Biochemist: The surface this nanobody covers on UPF0102 protein H8709_01705, from Eubacteriales, combines loops, a short stretch of strand and helical side chains, some near the C-terminus.

The target sequence is MSRRDTGRLGEDVCGKVLAAAGYQIVARNYHSRYGEIDLIAQKDGVLAFVEVKARREDSIALPREFVDIKKQRKIIKTALSYLSVTGSPLQPRFDVFEVCLDPSTGKVSGTQHIENAFEAGDIDEIF

The starting nanobody is QVQLVESGGGLVQPGRSLRLSCAASGYTISRSGMAWYRQAPGKQRELVASISTVGNTYYADSVKGRFTISRDNGKNTVYLQMNSLKPEDTAVYYCNVFILGYWGQGTQVTVSS

A model of the two together, with the target as the first chain:
């Protein structure tokens, strides 16, 4: 299974799991000049900017290792662009959606939605 | 440095009104969405109302029709008009700059007879 196929599979699964949890998916693969966001979803006053990460089921990963600082900054700037364009009043939240893959079949063996995986911290670096 | 100072809280009887203000310094509020949160003792902080840079608003179901968020960019201030107050509205109220995570120190609102 190619890296592109794995990424599309992960995003499809994320969209279905979030929709089943009551989220409305409002954008997929949203691009700005700063970067991109895999999914944008909303529920109960929250606007979730979701990074989808696939990993092998046999790997060891700690929470908060999913998105490095440079990627976080790109996601935050892209989210600011989305908020500016849409005028959305909803509270931004940055999430990671982890998709675990069976290394032998390439099929999804599990998922984990990590809410508030990172926060916009340093205003000076963003502006 | 960014400072958010909430004011306008107090002790009021049920059915009365209060107007909260959040004055910002060190940050121009027109650059971001703004929100009011509240936290009652022993409970998680909850979103009450928010307003986008273009004036679109959101309200929690528990306050719809009773509370109104507004902003005055010229005064660098965000307001929360709270009408028909109920004992359940008792909490510390905080204002917040969206995405950027700045919070004020809060203002106490107590609604009791």
């Amino acid at each position: 299974m190619s890296r592109r196929d794995t990424g599309r599979l992960g995003e499809d699964v994320c969209g279905k799991v979030l929709a089943a949890a009551g989220y409305q998916i409002v954008a997929r693969n949203y691009h700005s000049r700063y970067g991109e966001i895999d999914l944008i979803a909303q529920k109960d006053g929250v606007l979730a900017f979701v990074e989808v990460k696939a990993r092998r089921e046999d790997s060891i990963a700690l929470p908060r290792e999913f998105v490095d600082i440079k990627k976080q900054r790109k996601i935050i700037k892209t989210a600011l662009s989305y908020l500016s364009v849409t005028g959305s009043p909803l509270q931004p939240r940055f999430d990671v959606f982890e998709v675990c893959l069976d290394p032998s079949t390439g099929k999804v063996s599990g998922t984990q939605h990590i809410e508030n995986a990172f926060e916009a911290g340093d205003i000076d670096e963003i502006f | 440095q960014v400072q958010l100072v909430e004011s306008g809280g107090g002790l009021v009887q049920p059915g009365r009104s209060l107007r909260l203000s959040c004055a910002a310094s060190g940050y121009t509020i027109s650059r971001s969405g703004m929100a009011w949160y509240r936290q009652a003792p022993g409970k998680q902080r909850e979103l009450v109302a928010s307003i986008s840079t273009v004036g679109n608003t959101y309200y929690a179901d528990s306050v719809k029709g009773r509370f109104t968020i507004s902003r005055d960019n010229g005064k660098n201030t965000v307001y929360l008009q709270m009408n028909s107050l109920k004992p359940e509205d008792t909490a510390v109220y905080y204002c917040n700059v969206f995405i950027l995570g700045y919070w004020g120190q809060g203002t106490q609102v107590t609604v009791s007879s």

Structural biologist: Every structure and outcome we discuss is a model's prediction, plausible but untested by experiment. Numbering runs sequentially along each chain, without an antibody scheme. Each mutant is compared with the reference, meaning the best design so far.

Biochemist: Take glycine in place of both Tyr27 and Tyr58. In CDR1, Tyr27 rests on target Ile123. In CDR2, Tyr58 covers target Gly45, Pro89 and Leu90 and hydrogen-bonds to the Gly45 backbone. Does this favour binding or disfavour it?

Structural biologist: It strongly disfavours predicted binding, and the model cannot place the nanobody reliably. Removing both rings probably costs much buried surface, though their shares cannot be separated.

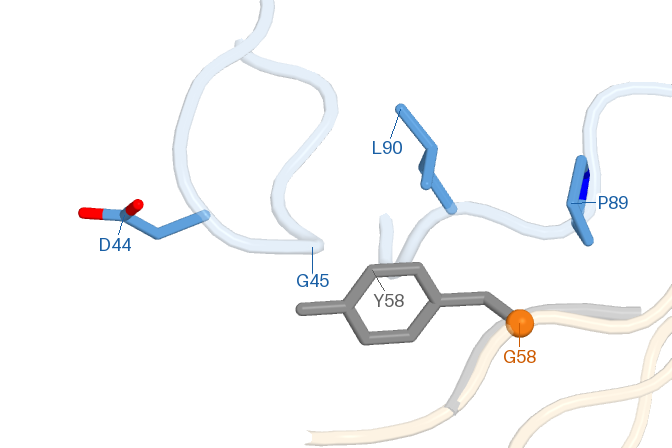
Glycine in place of Tyr58, laid onto the earlier pose near target Asp44, Gly45, Pro89 and Leu90, with the old side chain gray, the new residue orange and the target blue. Dashes in these pictures mark polar contacts in a single prediction; the description keeps to bonds found in a majority of the models.

Biochemist: Ile99, in CDR3, sits against target Leu80, Pro92 and Phe94. With leucine in its place, is the mutant tighter or looser?

Structural biologist: Neither; predicted affinity about matches the reference. Leucine meets the same residues, so this hydrophobic patch seems to accept either shape. Isoleucine stays.

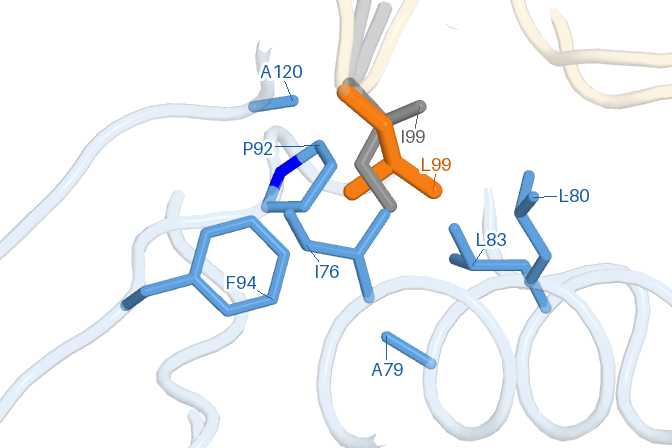
Leucine in place of Ile99, near target Leu80, Pro92 and Phe94.

Biochemist: Consider glutamate in place of Tyr58, with histidine in place of Gly101, a CDR3 residue without steady target contact. Stronger binder, weaker binder or no change?

Structural biologist: A much weaker binder, by prediction, with no dependable pose. A charge may suit the Pro89 and Leu90 surface of the target poorly, but histidine could also be responsible.

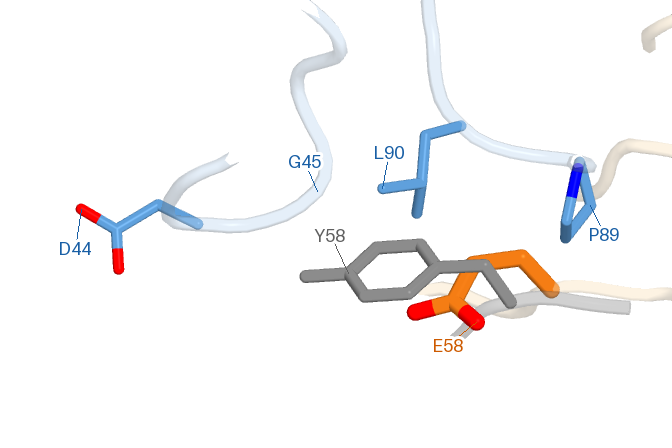
Glutamate in place of Tyr58, near target Asp44, Gly45, Pro89 and Leu90.

Biochemist: Tell me whether threonine in place of Tyr58, alone, improves affinity.

Structural biologist: No, computed affinity drops sharply, and the docking becomes uncertain. Threonine keeps a hydroxyl but is probably too short to span the target loops as the ring does.

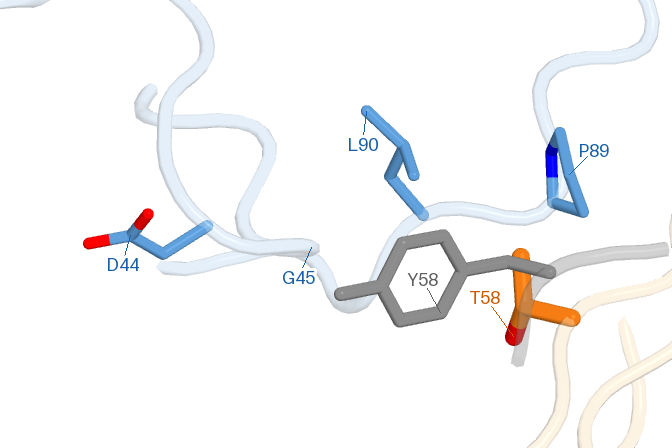
Threonine in place of Tyr58, near target Asp44, Gly45, Pro89 and Leu90.

Biochemist: What about asparagine in place of Tyr58, on those loops, with leucine in place of Ile99, on the hydrophobic patch? Favourable or unfavourable?

Structural biologist: Unfavourable for predicted binding, and no trustworthy arrangement emerges. Since the leucine is neutral alone, suspicion falls on replacing the ring with a small polar amide.

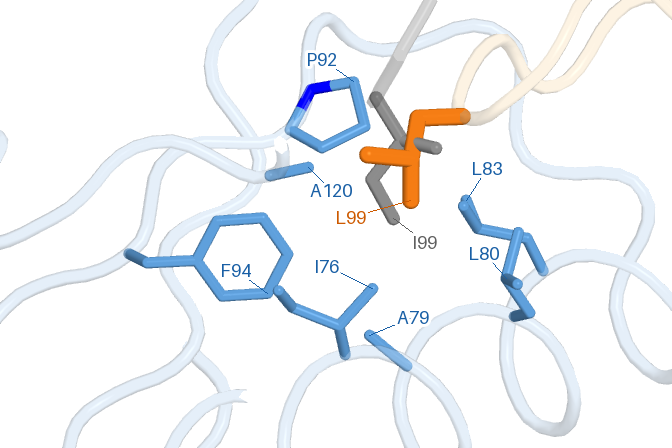
Leucine in place of Ile99, near target Leu80, Pro92 and Phe94.

Biochemist: Gly101 makes no lasting contact. Is a mutant with aspartate in its place tighter or looser?

Structural biologist: Far looser in the model, which finds no convincing pose. Contacts don't explain this. CDR3 may need glycine's small size or backbone freedom, which would fit the histidine mutant too.

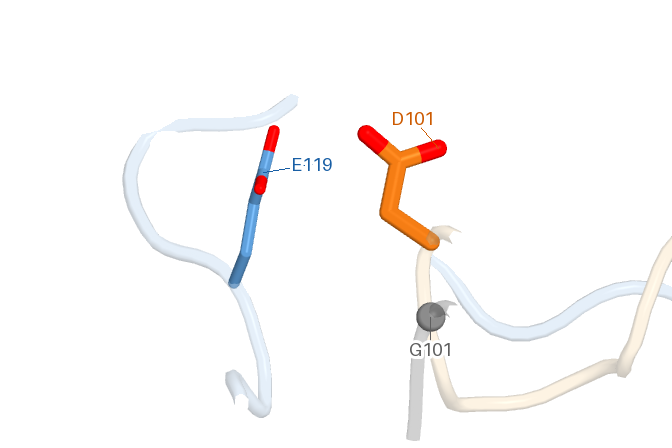
Aspartate in place of Gly101, with target Glu119.

Biochemist: Leu100, in CDR3, touches target Ile123 and Phe127. How would you class isoleucine in its place: stronger, weaker or unchanged?

Structural biologist: Essentially unchanged, as predicted binding goes. Both contacts persist, as one might expect of an isomer, and the binder's Val2 now reaches Ile123 without evident benefit. It isn't carried forward.

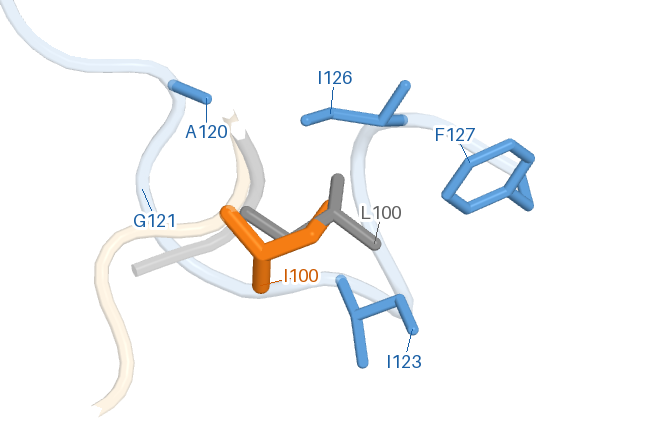
Isoleucine in place of Leu100, near target Ile123 and Phe127.

Biochemist: Ala35, in CDR1, only grazes target Gln91. Does tyrosine in its place improve affinity?

Structural biologist: No, modelled affinity holds about steady. The tyrosine lies against target Leu90, Gln91 and Pro92 and hydrogen-bonds to the Leu90 backbone, but the pose shifts. The binder's Phe98 trades target Pro89 and Leu90 for Leu80, Leu83 and Phe94, while its Ile99 loses Pro92. Gains and losses seem to cancel, so the starting design remains the reference.

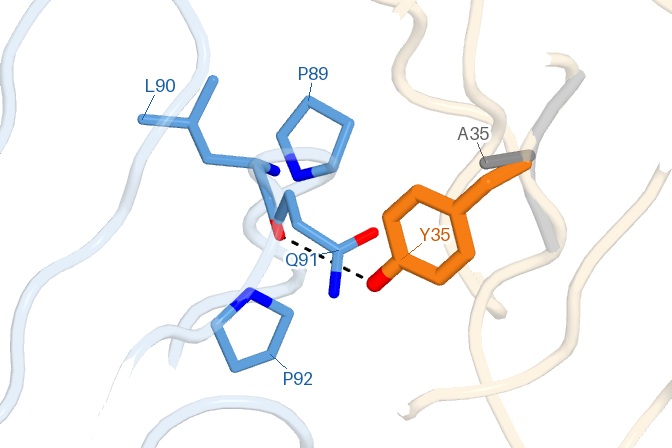
Tyrosine in place of Ala35, near target Leu90, Gln91 and Pro92.

Biochemist: Take phenylalanine in place of Tyr27, which rests on target Ile123. Does that favour binding?

Structural biologist: It does, according to the prediction, and this mutant becomes the reference. The ring now meets target Phe127 as well as Ile123, perhaps settling more easily between hydrophobic groups without its hydroxyl. The binder's Ile99 also reaches target Leu83, although its Tyr37 loses a hydrogen bond to target Gln91.

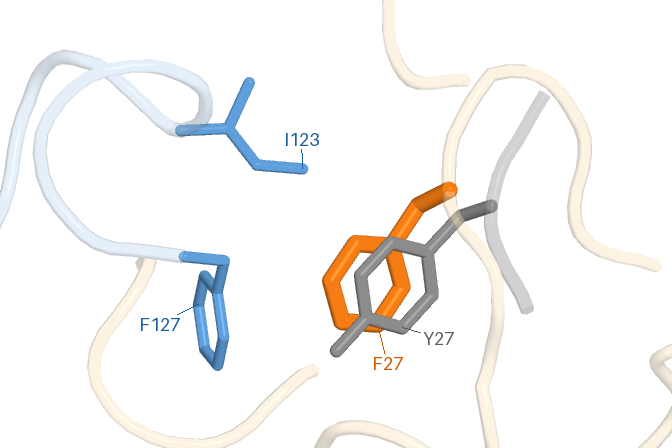
Phenylalanine in place of Tyr27, near target Ile123 and Phe127.

Biochemist: Now leucine in place of that Phe27, with serine in place of Tyr58, which currently covers target Asp44, Gly45, Pro89 and Leu90. Tighter or looser than the reference?

Structural biologist: Looser, the model says. Leucine finds no steady partner and serine keeps only Pro89. The pose moves, and the binder's Leu47, Asn96 and Phe98 lose contact with target Gly45, Gln91 and Pro89 respectively. Both replacements look too small, but neither can be blamed alone.

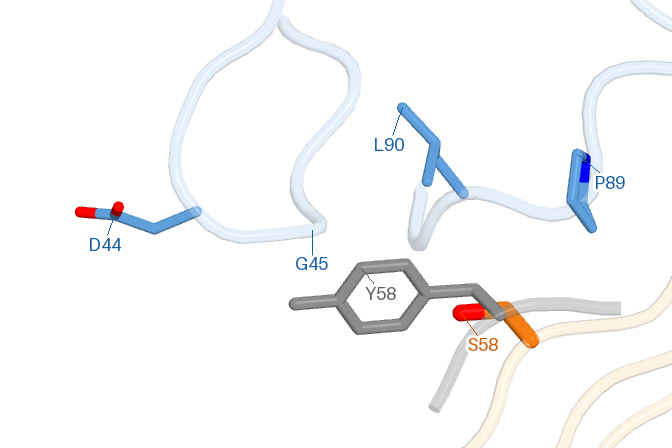
Serine in place of Tyr58, near target Asp44, Gly45, Pro89 and Leu90.

Biochemist: Suppose glutamine goes in place of both Phe27 and Asn56. The latter, in CDR2, touches target Pro89 and hydrogen-bonds to the Gly87 backbone. Stronger, weaker or no change?

Structural biologist: Much weaker predicted binding. Gln27 gives up the hydrophobic contacts for a hydrogen bond to target Asp124. Gln56 keeps Pro89 but loses the backbone bond, perhaps through its extra length. Either loss could matter.

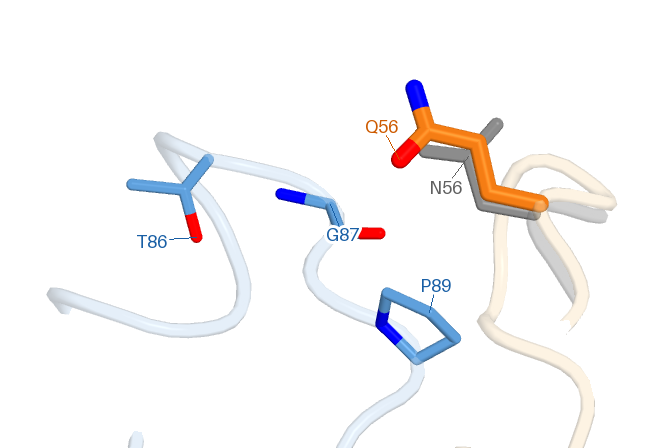
Glutamine in place of Asn56, near target Thr86, Gly87 and Pro89.

Biochemist: Does tryptophan in place of Tyr58, over the target's Gly45 and Pro89 loops, improve affinity?

Structural biologist: Yes, predicted affinity improves, and Trp58 joins Phe27 in the reference. It covers the same Asp44, Gly45, Pro89 and Leu90, probably more fully with its broader ring. The binder's Tyr37 regains its bond to target Gln91, while its Ile99 lets go of target Leu83.

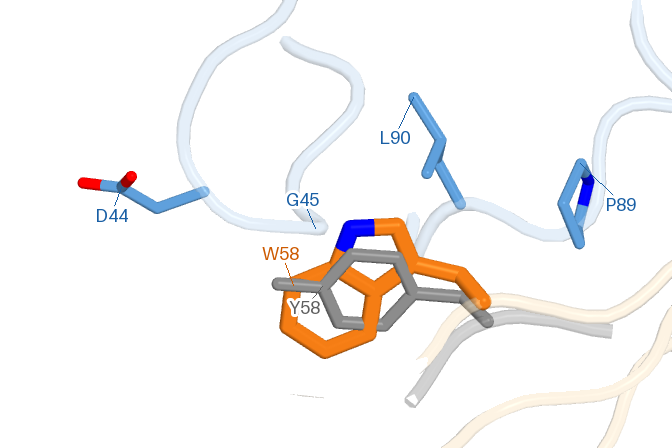
Tryptophan in place of Tyr58, near target Asp44, Gly45, Pro89 and Leu90.

Biochemist: Asn96, in CDR3, hydrogen-bonds to target Gln91. Does phenylalanine in its place help or hinder binding?

Structural biologist: It greatly hinders computed binding, leaving the nanobody without a reliable position. The ring cannot supply that hydrogen bond and may crowd the glutamine.

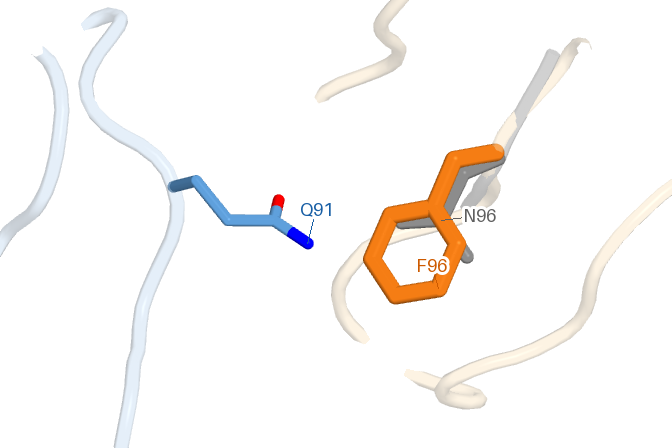
Phenylalanine in place of Asn96, laid onto the earlier pose near target Gln91.

Biochemist: Consider serine in place of both Phe98 and Leu100. In CDR3, Phe98 lies along target Pro89 through Pro92, and Leu100 touches target Ile123 and Phe127. Tighter or looser?

Structural biologist: Tighter, by prediction, so both serines enter the reference. Ser98 hydrogen-bonds to Gln91 and still touches Pro92, while Ser100 keeps Ile123. The binder's Ala35 and Leu47 now press against Gln91, and its Ile99 reaches Phe127. Smaller side chains may let their neighbours seat more closely, though neither serine can be credited separately.

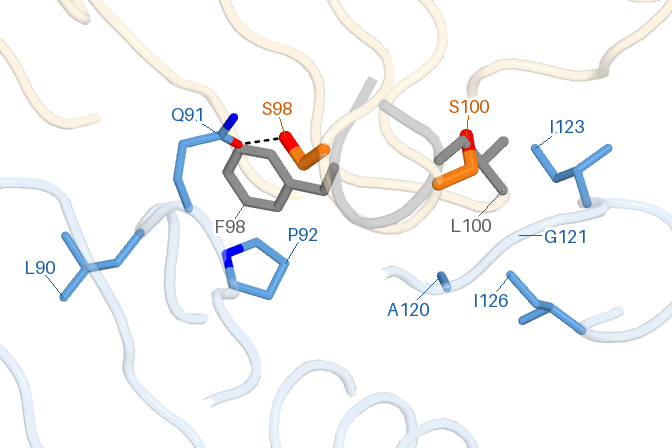
Serine in place of Phe98 and Leu100, near target Gln91, Pro92 and Ile123.

Biochemist: Ser32, in CDR1, just brushes target Phe127. Where does arginine in its place belong: stronger, weaker or unchanged?

Structural biologist: Weaker, in the model. Arginine only skims target Leu80, Ile126 and Phe127. Meanwhile the binder's Arg31 and Ile99 lose Phe127, and its Ser98 loses target Pro92. A long charged side chain probably disturbs this hydrophobic corner, so serine stays.

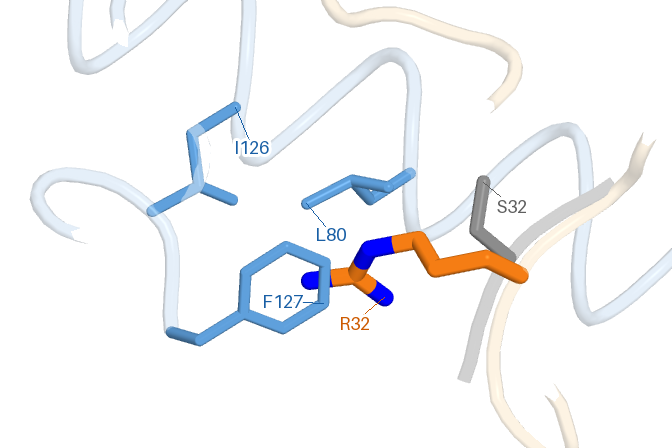
Arginine in place of Ser32, near target Leu80, Ile126 and Phe127.

Biochemist: In this background, does tyrosine in place of Phe27, against target Ile123 and Phe127, improve affinity?

Structural biologist: No, expected affinity is about level, and Phe27 is kept. Tyrosine scarcely reaches Ile123, and the binder's Arg31 and Ile99 leave Phe127. However, Arg31 gains a salt bridge to target Asp124, Ile99 meets Ile123, and Ser100 swaps Ile123 for a hydrogen bond to the target's Gly121 backbone. These may compensate, so phenylalanine's earlier advantage seems to depend on context.

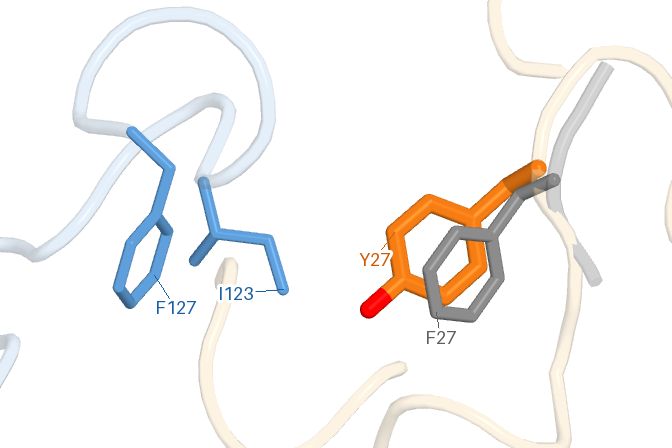
Tyrosine in place of Phe27, near target Ile123 and Phe127.

Biochemist: Take aspartate in place of Ser50, with phenylalanine in place of Tyr102. In CDR2, Ser50 hydrogen-bonds to the target's Pro89 backbone, and in CDR3, Tyr102 touches target Ile123. Favourable or unfavourable?

Structural biologist: Very unfavourable for predicted binding, with no credible pose. Charged aspartate cannot donate a hydrogen bond to a backbone carbonyl as serine can, which is a plausible cause, but the missing tyrosine hydroxyl may also count.

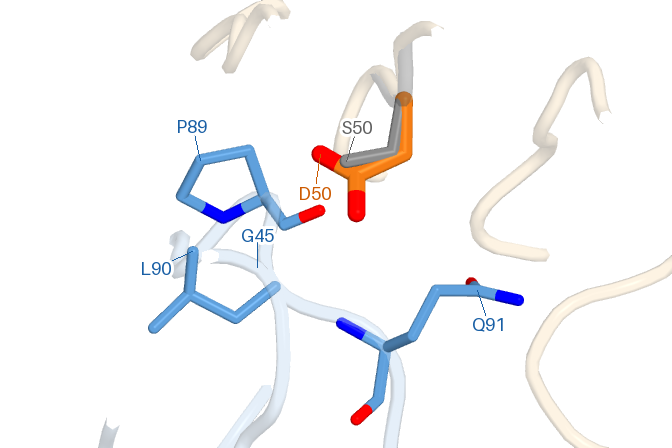
Aspartate in place of Ser50, laid onto the earlier pose near target Gly45, Pro89, Leu90 and Gln91.

Biochemist: Which design comes out best overall?

Structural biologist: The one carrying Phe27, Trp58, Ser98 and Ser100. It is predicted to bind far better than the starting nanobody, with a confidently modelled interface in which Trp58 also hydrogen-bonds to the target's Asp44 backbone.

Its sequence is QVQLVESGGGLVQPGRSLRLSCAASGFTISRSGMAWYRQAPGKQRELVASISTVGNTWYADSVKGRFTISRDNGKNTVYLQMNSLKPEDTAVYYCNVSISGYWGQGTQVTVSS

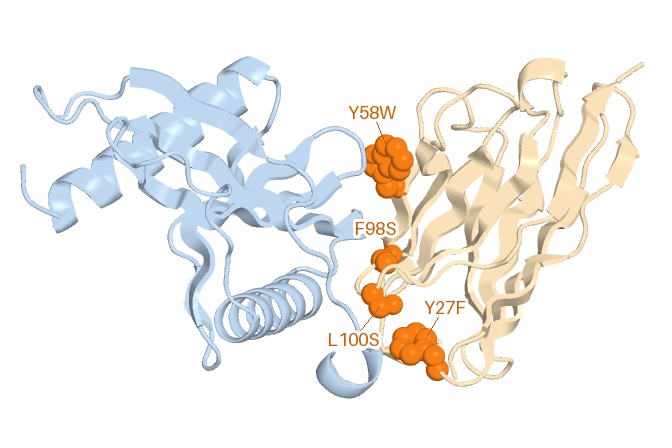
The final complex, with the target pale blue, the binder pale orange and the side chains that differ from the start as orange spheres.

Biochemist: So what does this target want from a binder?

Structural biologist: The predictions favour a broad aromatic at binder position 58, preferably tryptophan, over target Asp44, Gly45, Pro89 and Leu90. They also favour a ring at 27, near target Ile123 and Phe127, and an aliphatic side chain at 99 against target Leu80, Pro92 and Phe94.

Between those patches, the modelled interface is polar. The binder's Ser50, Ser52 and Asn56 hydrogen-bond to the target backbone at Pro89 and Gly87, while its Tyr37, Asn96 and Ser98 bond to target Gln91. Small serines at 98 and 100 are favoured as a pair.

The predictions argue against small or charged residues at 58, a bulky hydrophobe at 96, arginine at 32 and aspartate at 101, where glycine looks safest. Aspartate at 50 and glutamine at 27 or 56 are also suspect, though each appears only alongside another mutation.